The target is an anti-anti-sigma factor from Actinophytocola; the sequence shown may be one domain of it.

Target sequence: MSHETVPVTDWETVHEYLTIRRVRERQDLQRVIPVGEIDLCTAPILREALADADVVPNLVVDLSQVDFLALIGVQVLQAARTRRTTANQRLVLTAPTAAAQRVLSLTDAAAELEIYLSTRSALSALSPVRS

Starting binder, the first parent sequence: MSKKLTKEEKRKKRQGEMLAKIIDWIIEQSGGMTPEEAKEKLGIELIAEKLGVSEESVAKLFESEDKEKTLMELAEKVNNSPNFLIVQNEFYNR

Co-folded model of the target and the binder:
Amino acid sequence: MSHETVPVTDWETVHEYLTIRRVRERQDLQRVIPVGEIDLCTAPILREALADADVVPNLVVDLSQVDFLALIGVQVLQAARTRRTTANQRLVLTAPTAAAQRVLSLTDAAAELEIYLSTRSALSALSPVRS
Amino acid sequence: MSKKLTKEEKRKKRQGEMLAKIIDWIIEQSGGMTPEEAKEKLGIELIAEKLGVSEESVAKLFESEDKEKTLMELAEKVNNSPNFLIVQNEFYNR
């Protein structure tokens, strides 16, 4: 089953328990919005979506619609953060649900990941310096 | 049908089923290890290493009379394994 890729600001990857919405907020900023559950079965879908965003220097992973996050999903986020930091890029997490926040709080990952309580604040913080 | 299972129970069941596929794939990628050989010491060591879990946990799976339940329990341990991401990515891209 092929994903529908649309050359506009949003598109989705749909899977049984996880939908990935992608919104290009700016030329230099991609927002990735996982919707649903991130676990052993779906973590590779998230990983692929984050890797697809590597062509954009600013990545916001919006966790406002994640209602289950297994530790393997935190590892996917950590790997993406490490990869982007090595490339002098940014990754921030926004608006985690209570379920996601609890898992992030239980791991050392929270100390290394930038987390904003609102997506709007993150978008403002990642505003480009005038070029 | 989701009428009797909670969301959590459905998640555990699908994770157990996925883990079984991953274990079968690990055995297949070993270059000729039979299912019978996988139950021996070296096969258990390989599977445990790939999944990032204890050899005891893998041995319990092979000894279990209730494979479905044991797979679900093992999948929860794998979800918490810090080294599993590489193997899962290889499986996803197979």
């Amino acid at each position: 089953m092929s994903h529908e890729t649309v050359p506009v600001t949003d598109w989705e990857t749909v899977h049984e328990y996880l939908t990935i919405r992608r919104v290009r907020e700016r030329q230099d900023l991609q927002r990735v919005i996982p919707v649903g559950e991130i676990d052993l079965c779906t973590a590779p879908i998230l990983r692929e979506a984050l890797a697809d965003a590597d062509v954009v220097p600013n990545l916001v992973v919006d966790l406002s619609q994640v209602d289950f996050l297994a530790l393997i999903g935190v590892q996917v986020l950590q790997a993406a953060r490490t990869r982007r930091t090595t490339a002098n890029q940014r990754l921030v997490l926004t608006a985690p649900t209570a379920a996601a926040q609890r898992v992030l709080s239980l791991t050392d990952a929270a100390a290394e990941l930038e987390i904003y309580l609102s997506t709007r604040s993150a978008l403002s913080a990642l505003s480009p310096v005038r070029s | 049908m989701s009428k009797k299972l909670t969301k959590e129970e459905k998640r555990k069941k699908r994770q157990g089923e996925m883990l079984a596929k991953i274990i079968d794939w690990i055995i297949e990628q070993s270059g000729g290890m039979t299912p019978e050989e996988a139950k021996e010491k070296l096969g258990i060591e390989l599977i445990a290493e790939k999944l990032g879990v204890s050899e005891e946990s893998v041995a319990k799976l092979f000894e279990s009379e209730d494979k479905e339940k044991t797979l679900m329990e093992l999948a929860e341990k794998v979800n918490n394994s810090p080294n599993f991401l590489i193997v899962q990515n290889e499986f996803y891209n197979r």

Every structure and every binding effect described here is inferred by computation; none has been observed in an experiment.

Q: After Lys7→Gln/Asn80→Lys/Phe84→Tyr, how well does this binder bind?

A: Probably less well than before. In the parent sequence, Lys7 on helix 1 forms salt bridges with the target's Glu37 and Asp67. Asn80 on helix 5 only grazes target Leu71, and Phe84, in the loop after that helix, rests against target Leu40 and Ile72. The mutant cannot be placed on the target with confidence. Gln7 carries no charge to pair with the two acids, which may contribute, but three swaps arrive together and none can be singled out. The parent sequence stays.

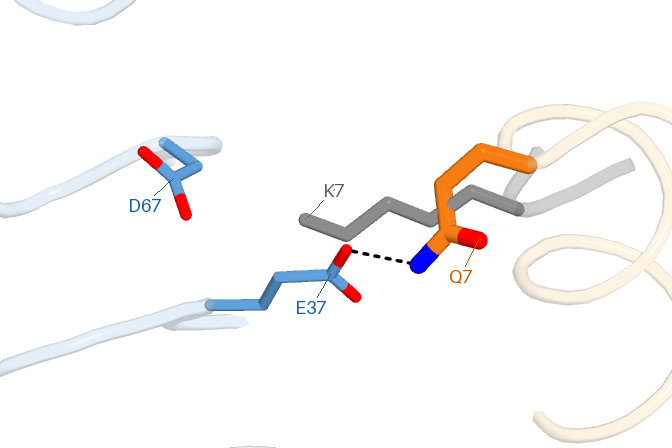
Lys7→Gln beside the target's Glu37 and Asp67, with the old side chain in gray, the new one in orange and the target's residues in blue. These views use one predicted model apiece and draw its polar contacts as dashes; the description keeps to bonds found in a majority of the models.

Q: How would you describe the impact of Arg14→Lys/Gln88→Leu on binding?

A: Negligible, most likely. Arg14, on helix 1, touches target Tyr17 and Cys41 and pairs with the acids Glu37 and Asp39. Lys14 keeps the positive charge but is modelled with a different partner, Glu16, while still touching Tyr17. In the loop before helix 6, Gln88 hydrogen-bonds to the backbone of target Leu40; Leu88 gives that up and lies against Leu40 and Pro44 instead. One plausible reading is that each position trades one kind of contact for another of similar worth. The parent sequence is kept.

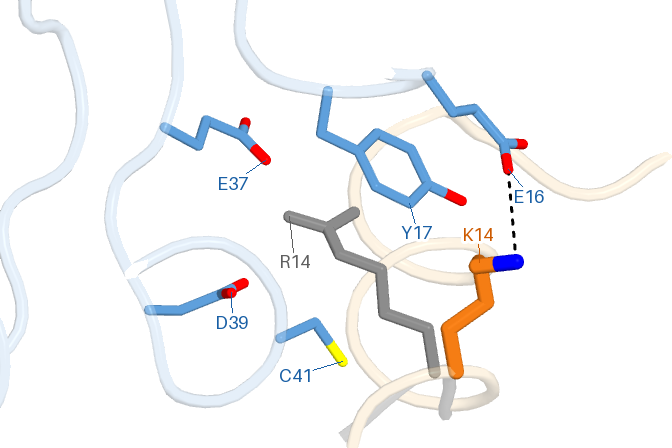
Arg14→Lys among the target's Glu16, Tyr17, Glu37, Asp39 and Cys41.

Q: Characterise the effect of Pro82→Arg on binding to the target.

A: Highly favourable: binding is predicted to improve by a large margin. Position 82 lies in the loop after helix 5, and both the old proline and the new arginine make only slight contact with target Gln75. Elsewhere the changes are mixed. Gln15 now hydrogen-bonds to Asp39 rather than to the backbone of Leu40, Asn79 gains a backbone hydrogen bond with Leu71, and Lys7 loses its salt bridge with Glu37. These contacts do not explain so large a gain. The mutant with Arg82 becomes the parent sequence.

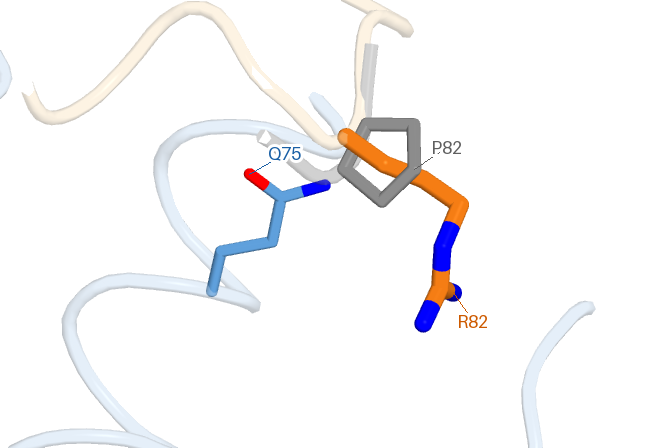
Pro82→Arg near the target's Gln75.

Q: Describe the change in predicted affinity resulting from Met18→Phe.

A: Predicted affinity falls steeply. Residue 18 is on helix 1, where methionine and phenylalanine alike lie against target Leu40 and Cys41. The surroundings do change: Gln15 exchanges its hydrogen bond to Asp39 for one to the backbone of Leu40, Asn79 loses its backbone bond with Leu71, and Ser81 loses its backbone bond to Gln75. The larger, rigid aromatic ring may disturb its neighbours, although its own contacts look sound. Met18 remains in the parent sequence.

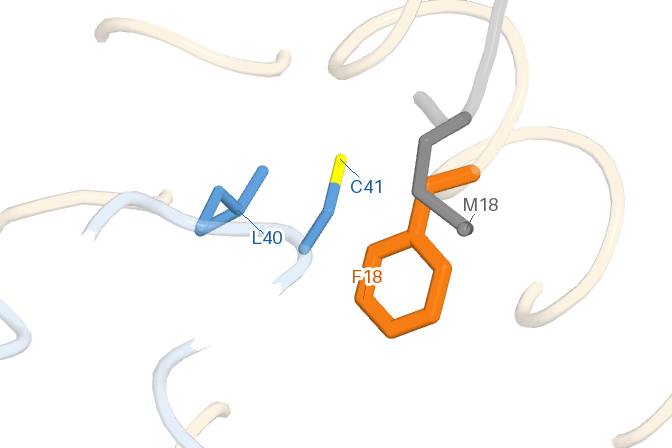
Met18→Phe against the target's Leu40 and Cys41.

Q: How would Asn89→Arg change the binder's engagement with the target?

A: It is predicted to weaken engagement. Asn89, on helix 6, hydrogen-bonds to the target's Arg47 and rests against it. Arg89 still touches Arg47, but the hydrogen bond is gone and two positive charges now sit close together. Repulsion between them is a likely reason for the loss, since little else changes beyond a new contact between Phe84 and Leu40. The parent sequence keeps Asn89.

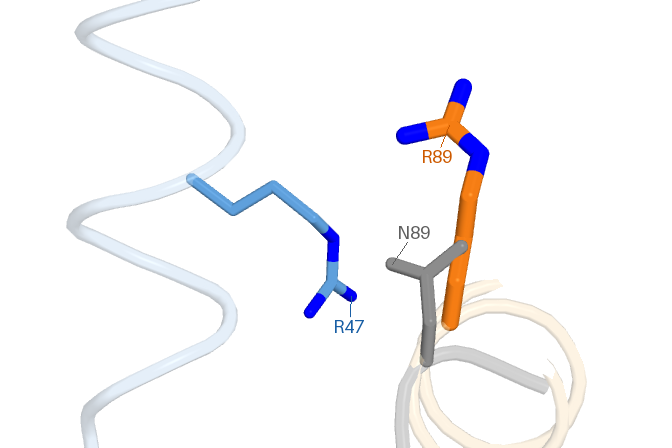
Asn89→Arg beside the target's Arg47.

Q: After Arg11→Lys/Arg14→Lys/Asn79→Lys, how well does this binder bind?

A: Probably far less well than before. Arg11 on helix 1 pairs with target Glu37 and touches Phe68, while Arg14 pairs with Glu37 and Asp39. Asn79 on helix 5 hydrogen-bonds to the backbone of Leu40, touches Ala70, and shares backbone bonds with Leu71 and Ile72. With all three swapped, the model finds no dependable placement. Both arginine swaps preserve charge, so lost charge cannot be the cause there; a charged chain in place of the neutral Asn79 may hurt, but the trio cannot be untangled. The parent sequence stands.

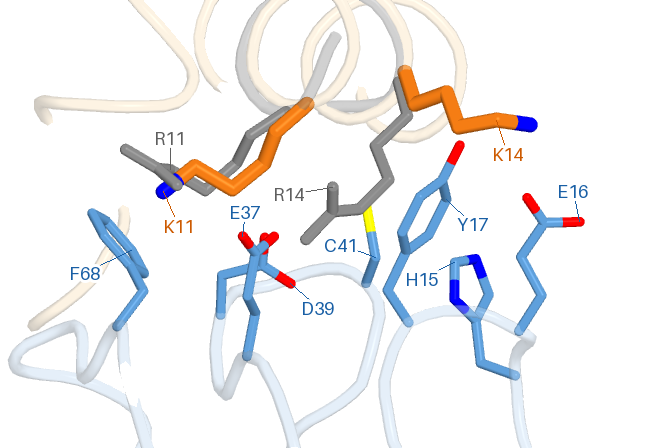
Arg14→Lys and Arg11→Lys, laid onto the earlier design's pose, near the target's Glu37, Asp39, Cys41 and Phe68.

Q: How would you describe the impact of Arg11→Ile/Leu85→Tyr on binding?

A: Strongly negative, most likely. Arg11 supplies the salt bridge to target Glu37 and a contact with Phe68. Leu85, in the loop leading to helix 6, nestles against Ile72, Gln75 and Val76. The mutant has no trustworthy pose. Ile11 cannot pair with an acid, which probably matters, though Tyr85 is bulkier and more polar than leucine and may share the blame. Neither swap is carried forward.

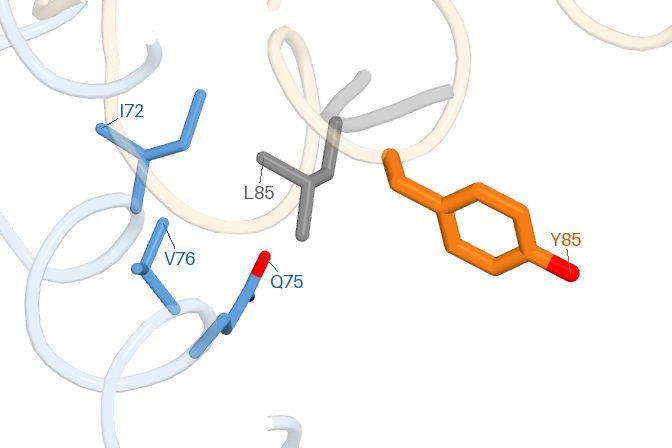
Leu85→Tyr, laid onto the earlier design's pose, near the target's Ile72, Gln75 and Val76.

Q: Characterise the effect of Gln15→Phe/Asn80→Lys/Leu85→Tyr on binding to the target.

A: Very unfavourable: binding is expected to suffer badly. Gln15, on helix 1, hydrogen-bonds to target Asp39 and also touches Cys41. Asn80 lies against Leu71, and Leu85 against Ile72, Gln75 and Val76. None of these contacts can be relied on in the mutant, whose placement is uncertain. The side chain of Phe15 cannot replace the hydrogen bond to Asp39, one possible reason among three simultaneous swaps. The parent sequence is unchanged.

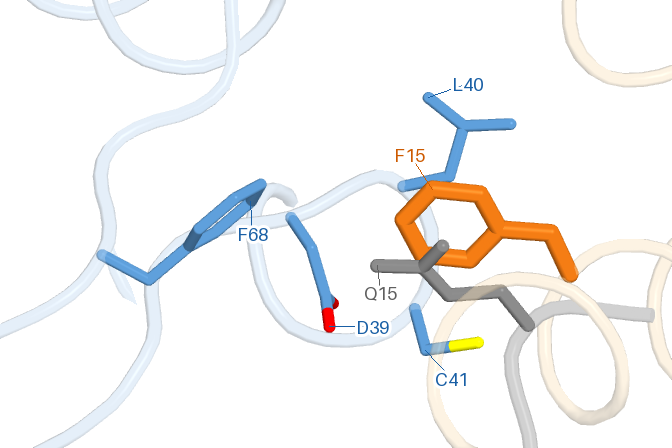
Gln15→Phe near the target's Asp39, Leu40, Cys41 and Phe68.

Q: Describe the change in predicted affinity resulting from Arg14→Tyr.

A: Predicted affinity drops sharply. This single swap removes the side chain that pairs with target Glu37 and Asp39 and touches Tyr17 and Cys41. Tyrosine is aromatic and can still form hydrogen bonds, but it has no positive charge to offer the two acids, and the model no longer settles on a pose. Loss of that charge is the likeliest explanation. Arg14 stays in the parent sequence.

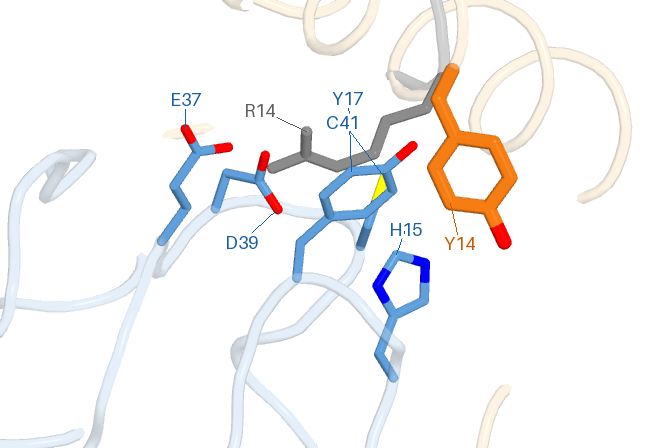
Arg14→Tyr, laid onto the earlier design's pose, near the target's His15, Tyr17, Glu37, Asp39 and Cys41.

Q: How would Met18→Phe/Phe84→Glu change the binder's engagement with the target?

A: It is predicted to strengthen engagement. Phe18 again lies against target Leu40 and Cys41, as Met18 does. In the loop, Phe84 gives up its contact with Ile72, and Glu84 merely brushes Gln75. Tyr92, on helix 6, gains a contact with Glu48. Phe18 alone is predicted to be harmful in this same parent sequence, so the benefit depends on having Glu84 beside it; the contacts do not show why, and Glu84 alone is untested. Both swaps enter the parent sequence.

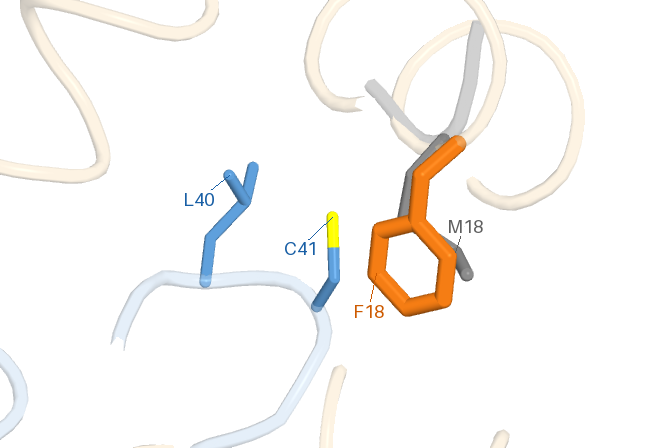
Met18→Phe, in the mutant that also carries Phe84→Glu, against the target's Leu40 and Cys41.

Q: After Arg14→Gly/Asn83→Leu, how well does this binder bind?

A: Probably much less well than before. Arg14 still pairs with target Glu37 and Asp39 and touches Tyr17, whereas Asn83, in the loop, hardly meets Gln75. The mutant loses any reliable pose. Gly14 has no side chain with which to reach the acids, so the missing charge is again a reasonable suspect, though Leu83 also places a greasy residue in the loop and cannot be cleared. The parent sequence remains.

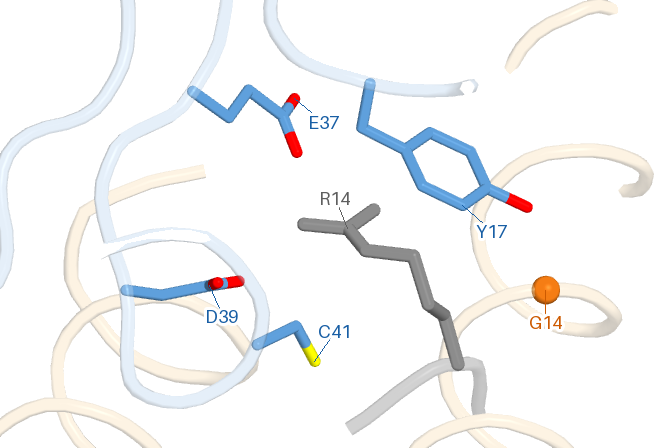
Arg14→Gly, laid onto the earlier design's pose, near the target's Tyr17, Glu37, Asp39 and Cys41.

Q: How would you describe the impact of Asn83→Ala/Gln88→Asp/Asn89→Arg on binding?

A: Positive, most likely. The whole binder shifts on the target. Ala83 makes only faint contact with Ile72, and Asp88 has no steady partner where Gln88 had weak ones. Arg89, however, now touches Trp11 and forms a salt bridge with Glu48. Leu85 gains contact with Leu40 and a hydrogen bond from its backbone to Arg47, while Arg14 loses Asp39 and Tyr92 loses Glu48. Arginine facing an acid rather than Arg47 may help explain why this swap no longer hurts, but the credit belongs to the set. All three swaps join the parent sequence.

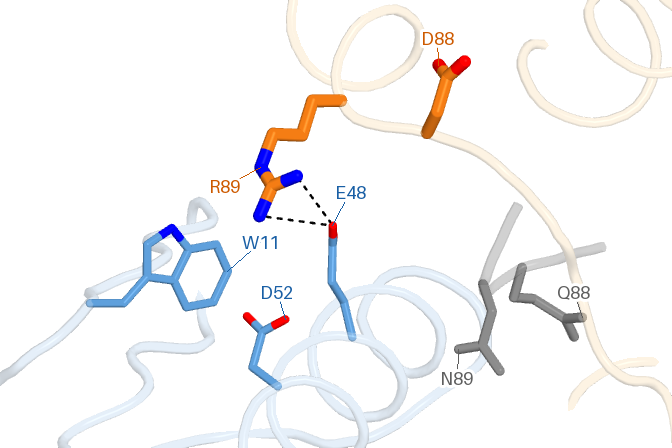
Asn89→Arg and Gln88→Asp, with the old binder laid onto the new pose, near the target's Trp11, Glu48 and Asp52.

Q: Characterise the effect of Asn79→Leu on binding to the target.

A: Severely unfavourable: binding is predicted to suffer. Asn79's side chain hydrogen-bonds to the backbone of target Leu40 and touches Ala70, and its backbone bonds with Leu71 and Ile72. Leucine is similar in size but its side chain cannot hydrogen-bond, and no convincing pose survives. The lost polar contact is the probable reason, and here no other swap confuses the picture. Asn79 is retained.

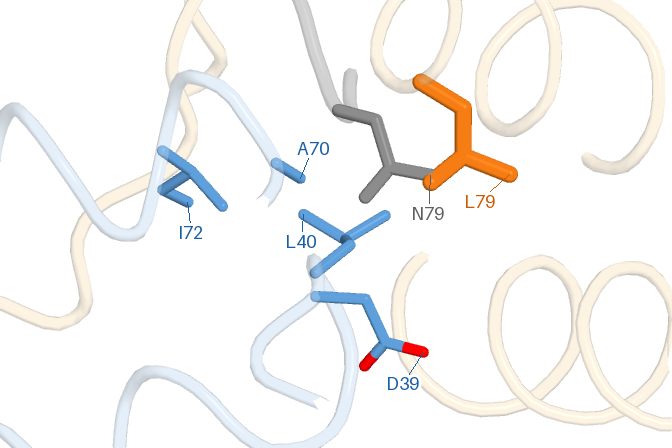
Asn79→Leu near the target's Asp39, Leu40, Ala70 and Ile72.

Q: Describe the change in predicted affinity resulting from Arg11→Val.

A: Predicted affinity plunges. Arg11 pairs with target Glu37 and lies against Phe68. Val11 is shorter and uncharged, so the salt bridge is impossible, and the model cannot place the mutant securely. With only one swap made, the damage traces to this position, most likely through the lost charge. The parent sequence keeps Arg11.

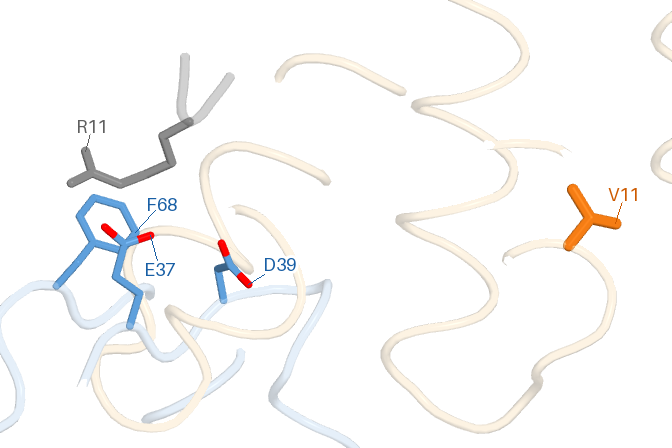
Arg11→Val, laid onto the earlier design's pose, near the target's Glu37, Asp39 and Phe68.

Q: How would Ala75→Phe/Arg82→Lys change the binder's engagement with the target?

A: It is predicted to weaken engagement drastically. Ala75, on helix 5, fits against target Leu40, and Arg82 just reaches Gln75. The mutant has no secure pose. Phenylalanine is far larger than alanine and may not fit so close to the target, while Lys82 keeps the charge of Arg82. That makes Phe75 the more obvious suspect, without proving it. Neither swap is kept.

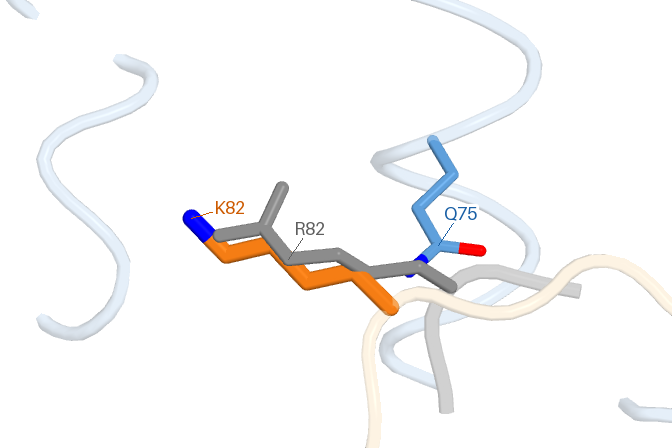
Arg82→Lys near the target's Gln75.

Q: After Arg82→Gln/Leu85→Ala, how well does this binder bind?

A: Probably far less well than before. Gln82 touches target Gln75 as lightly as Arg82 does. Leu85 lies against Leu40 and Ile72, and its backbone hydrogen-bonds to Arg47; Ala85 loses all of these and touches Pro44 and Arg47 instead. Arg14 regains Asp39, and Val87 gains a backbone hydrogen bond to Arg47, yet the prediction is still poor. The smaller greasy surface of alanine may be to blame, though Gln82 also removes a charge. The parent sequence holds.

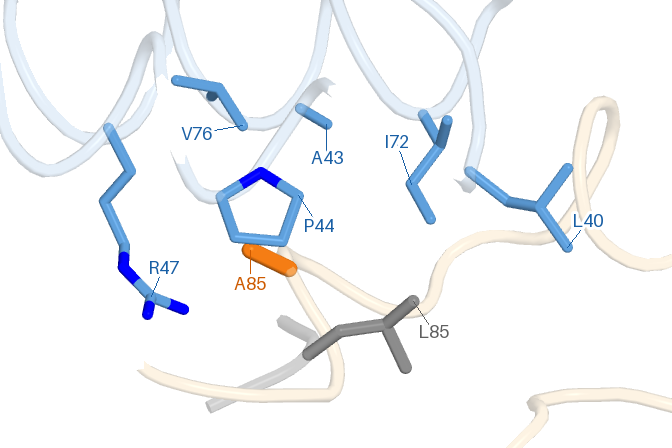
Leu85→Ala near the target's Leu40, Pro44, Arg47, Ile72 and Val76.

Q: How would you describe the impact of Ser81→Met on binding?

A: Strongly negative, most likely. Ser81, at the start of the loop after helix 5, barely meets target Leu71 and Ile72. Even so, this lone swap leaves the model without a credible pose. Methionine is much bulkier than serine and may not be accommodated there, but the sparse contacts give little direct evidence. Ser81 stays.

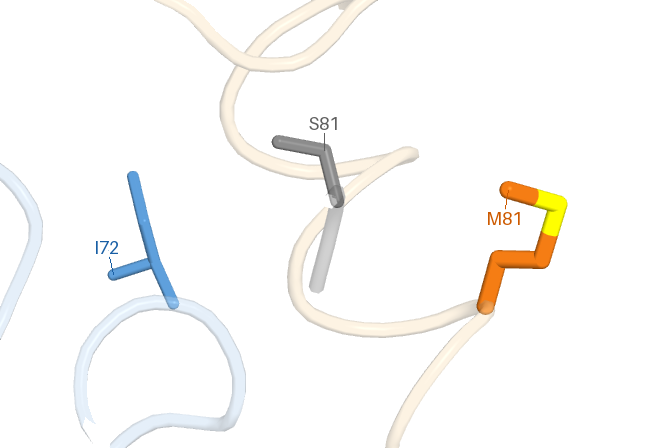
Ser81→Met, laid onto the earlier design's pose, near the target's Ile72.

The best design overall is therefore the parent sequence carrying Met18→Phe, Pro82→Arg, Asn83→Ala, Phe84→Glu, Gln88→Asp and Asn89→Arg, and it is predicted to bind far better than the starting binder.

Best binder: MSKKLTKEEKRKKRQGEFLAKIIDWIIEQSGGMTPEEAKEKLGIELIAEKLGVSEESVAKLFESEDKEKTLMELAEKVNNSRAELIVDREFYNR

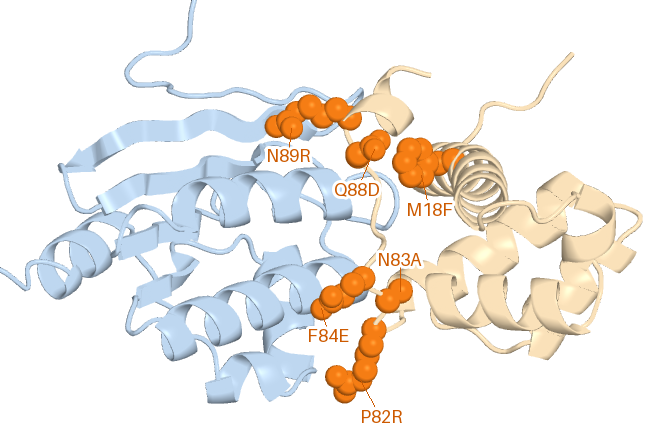
The whole complex, with the target in pale blue, the binder in pale orange and the side chains that differ from the starting binder as orange spheres.

Q: What does this target want from a binder?

A: The predictions favor positive charge on helix 1, facing the target's acids. Position 11 wants arginine, opposite Glu37: valine alone is predicted to be ruinous there. Position 14 also wants a positive charge. Tyrosine alone fails badly, while lysine is tolerated in one pairing and fails in a triple swap, so arginine is the safer choice.

Position 79 wants asparagine, whose side chain bonds to the backbone of Leu40; leucine is a poor substitute. Position 81 is best left as a small serine. Position 85 seems to want leucine against Leu40 and Ile72, since tyrosine and alanine appear only in failing mutants, always with other swaps. Gln15 and Ala75 also look worth keeping, on similarly entangled evidence.

Other positions depend on their company. Phe18 is favored with Glu84 but not without it. Arg89 is favored when it can meet Glu48, in a set with Ala83 and Asp88, but not when it faces Arg47. Arg82 brings a large predicted gain that its contacts leave unexplained. Above all, avoid removing charge opposite Glu37, and avoid placing greasy or bulky side chains where a small or polar one already fits.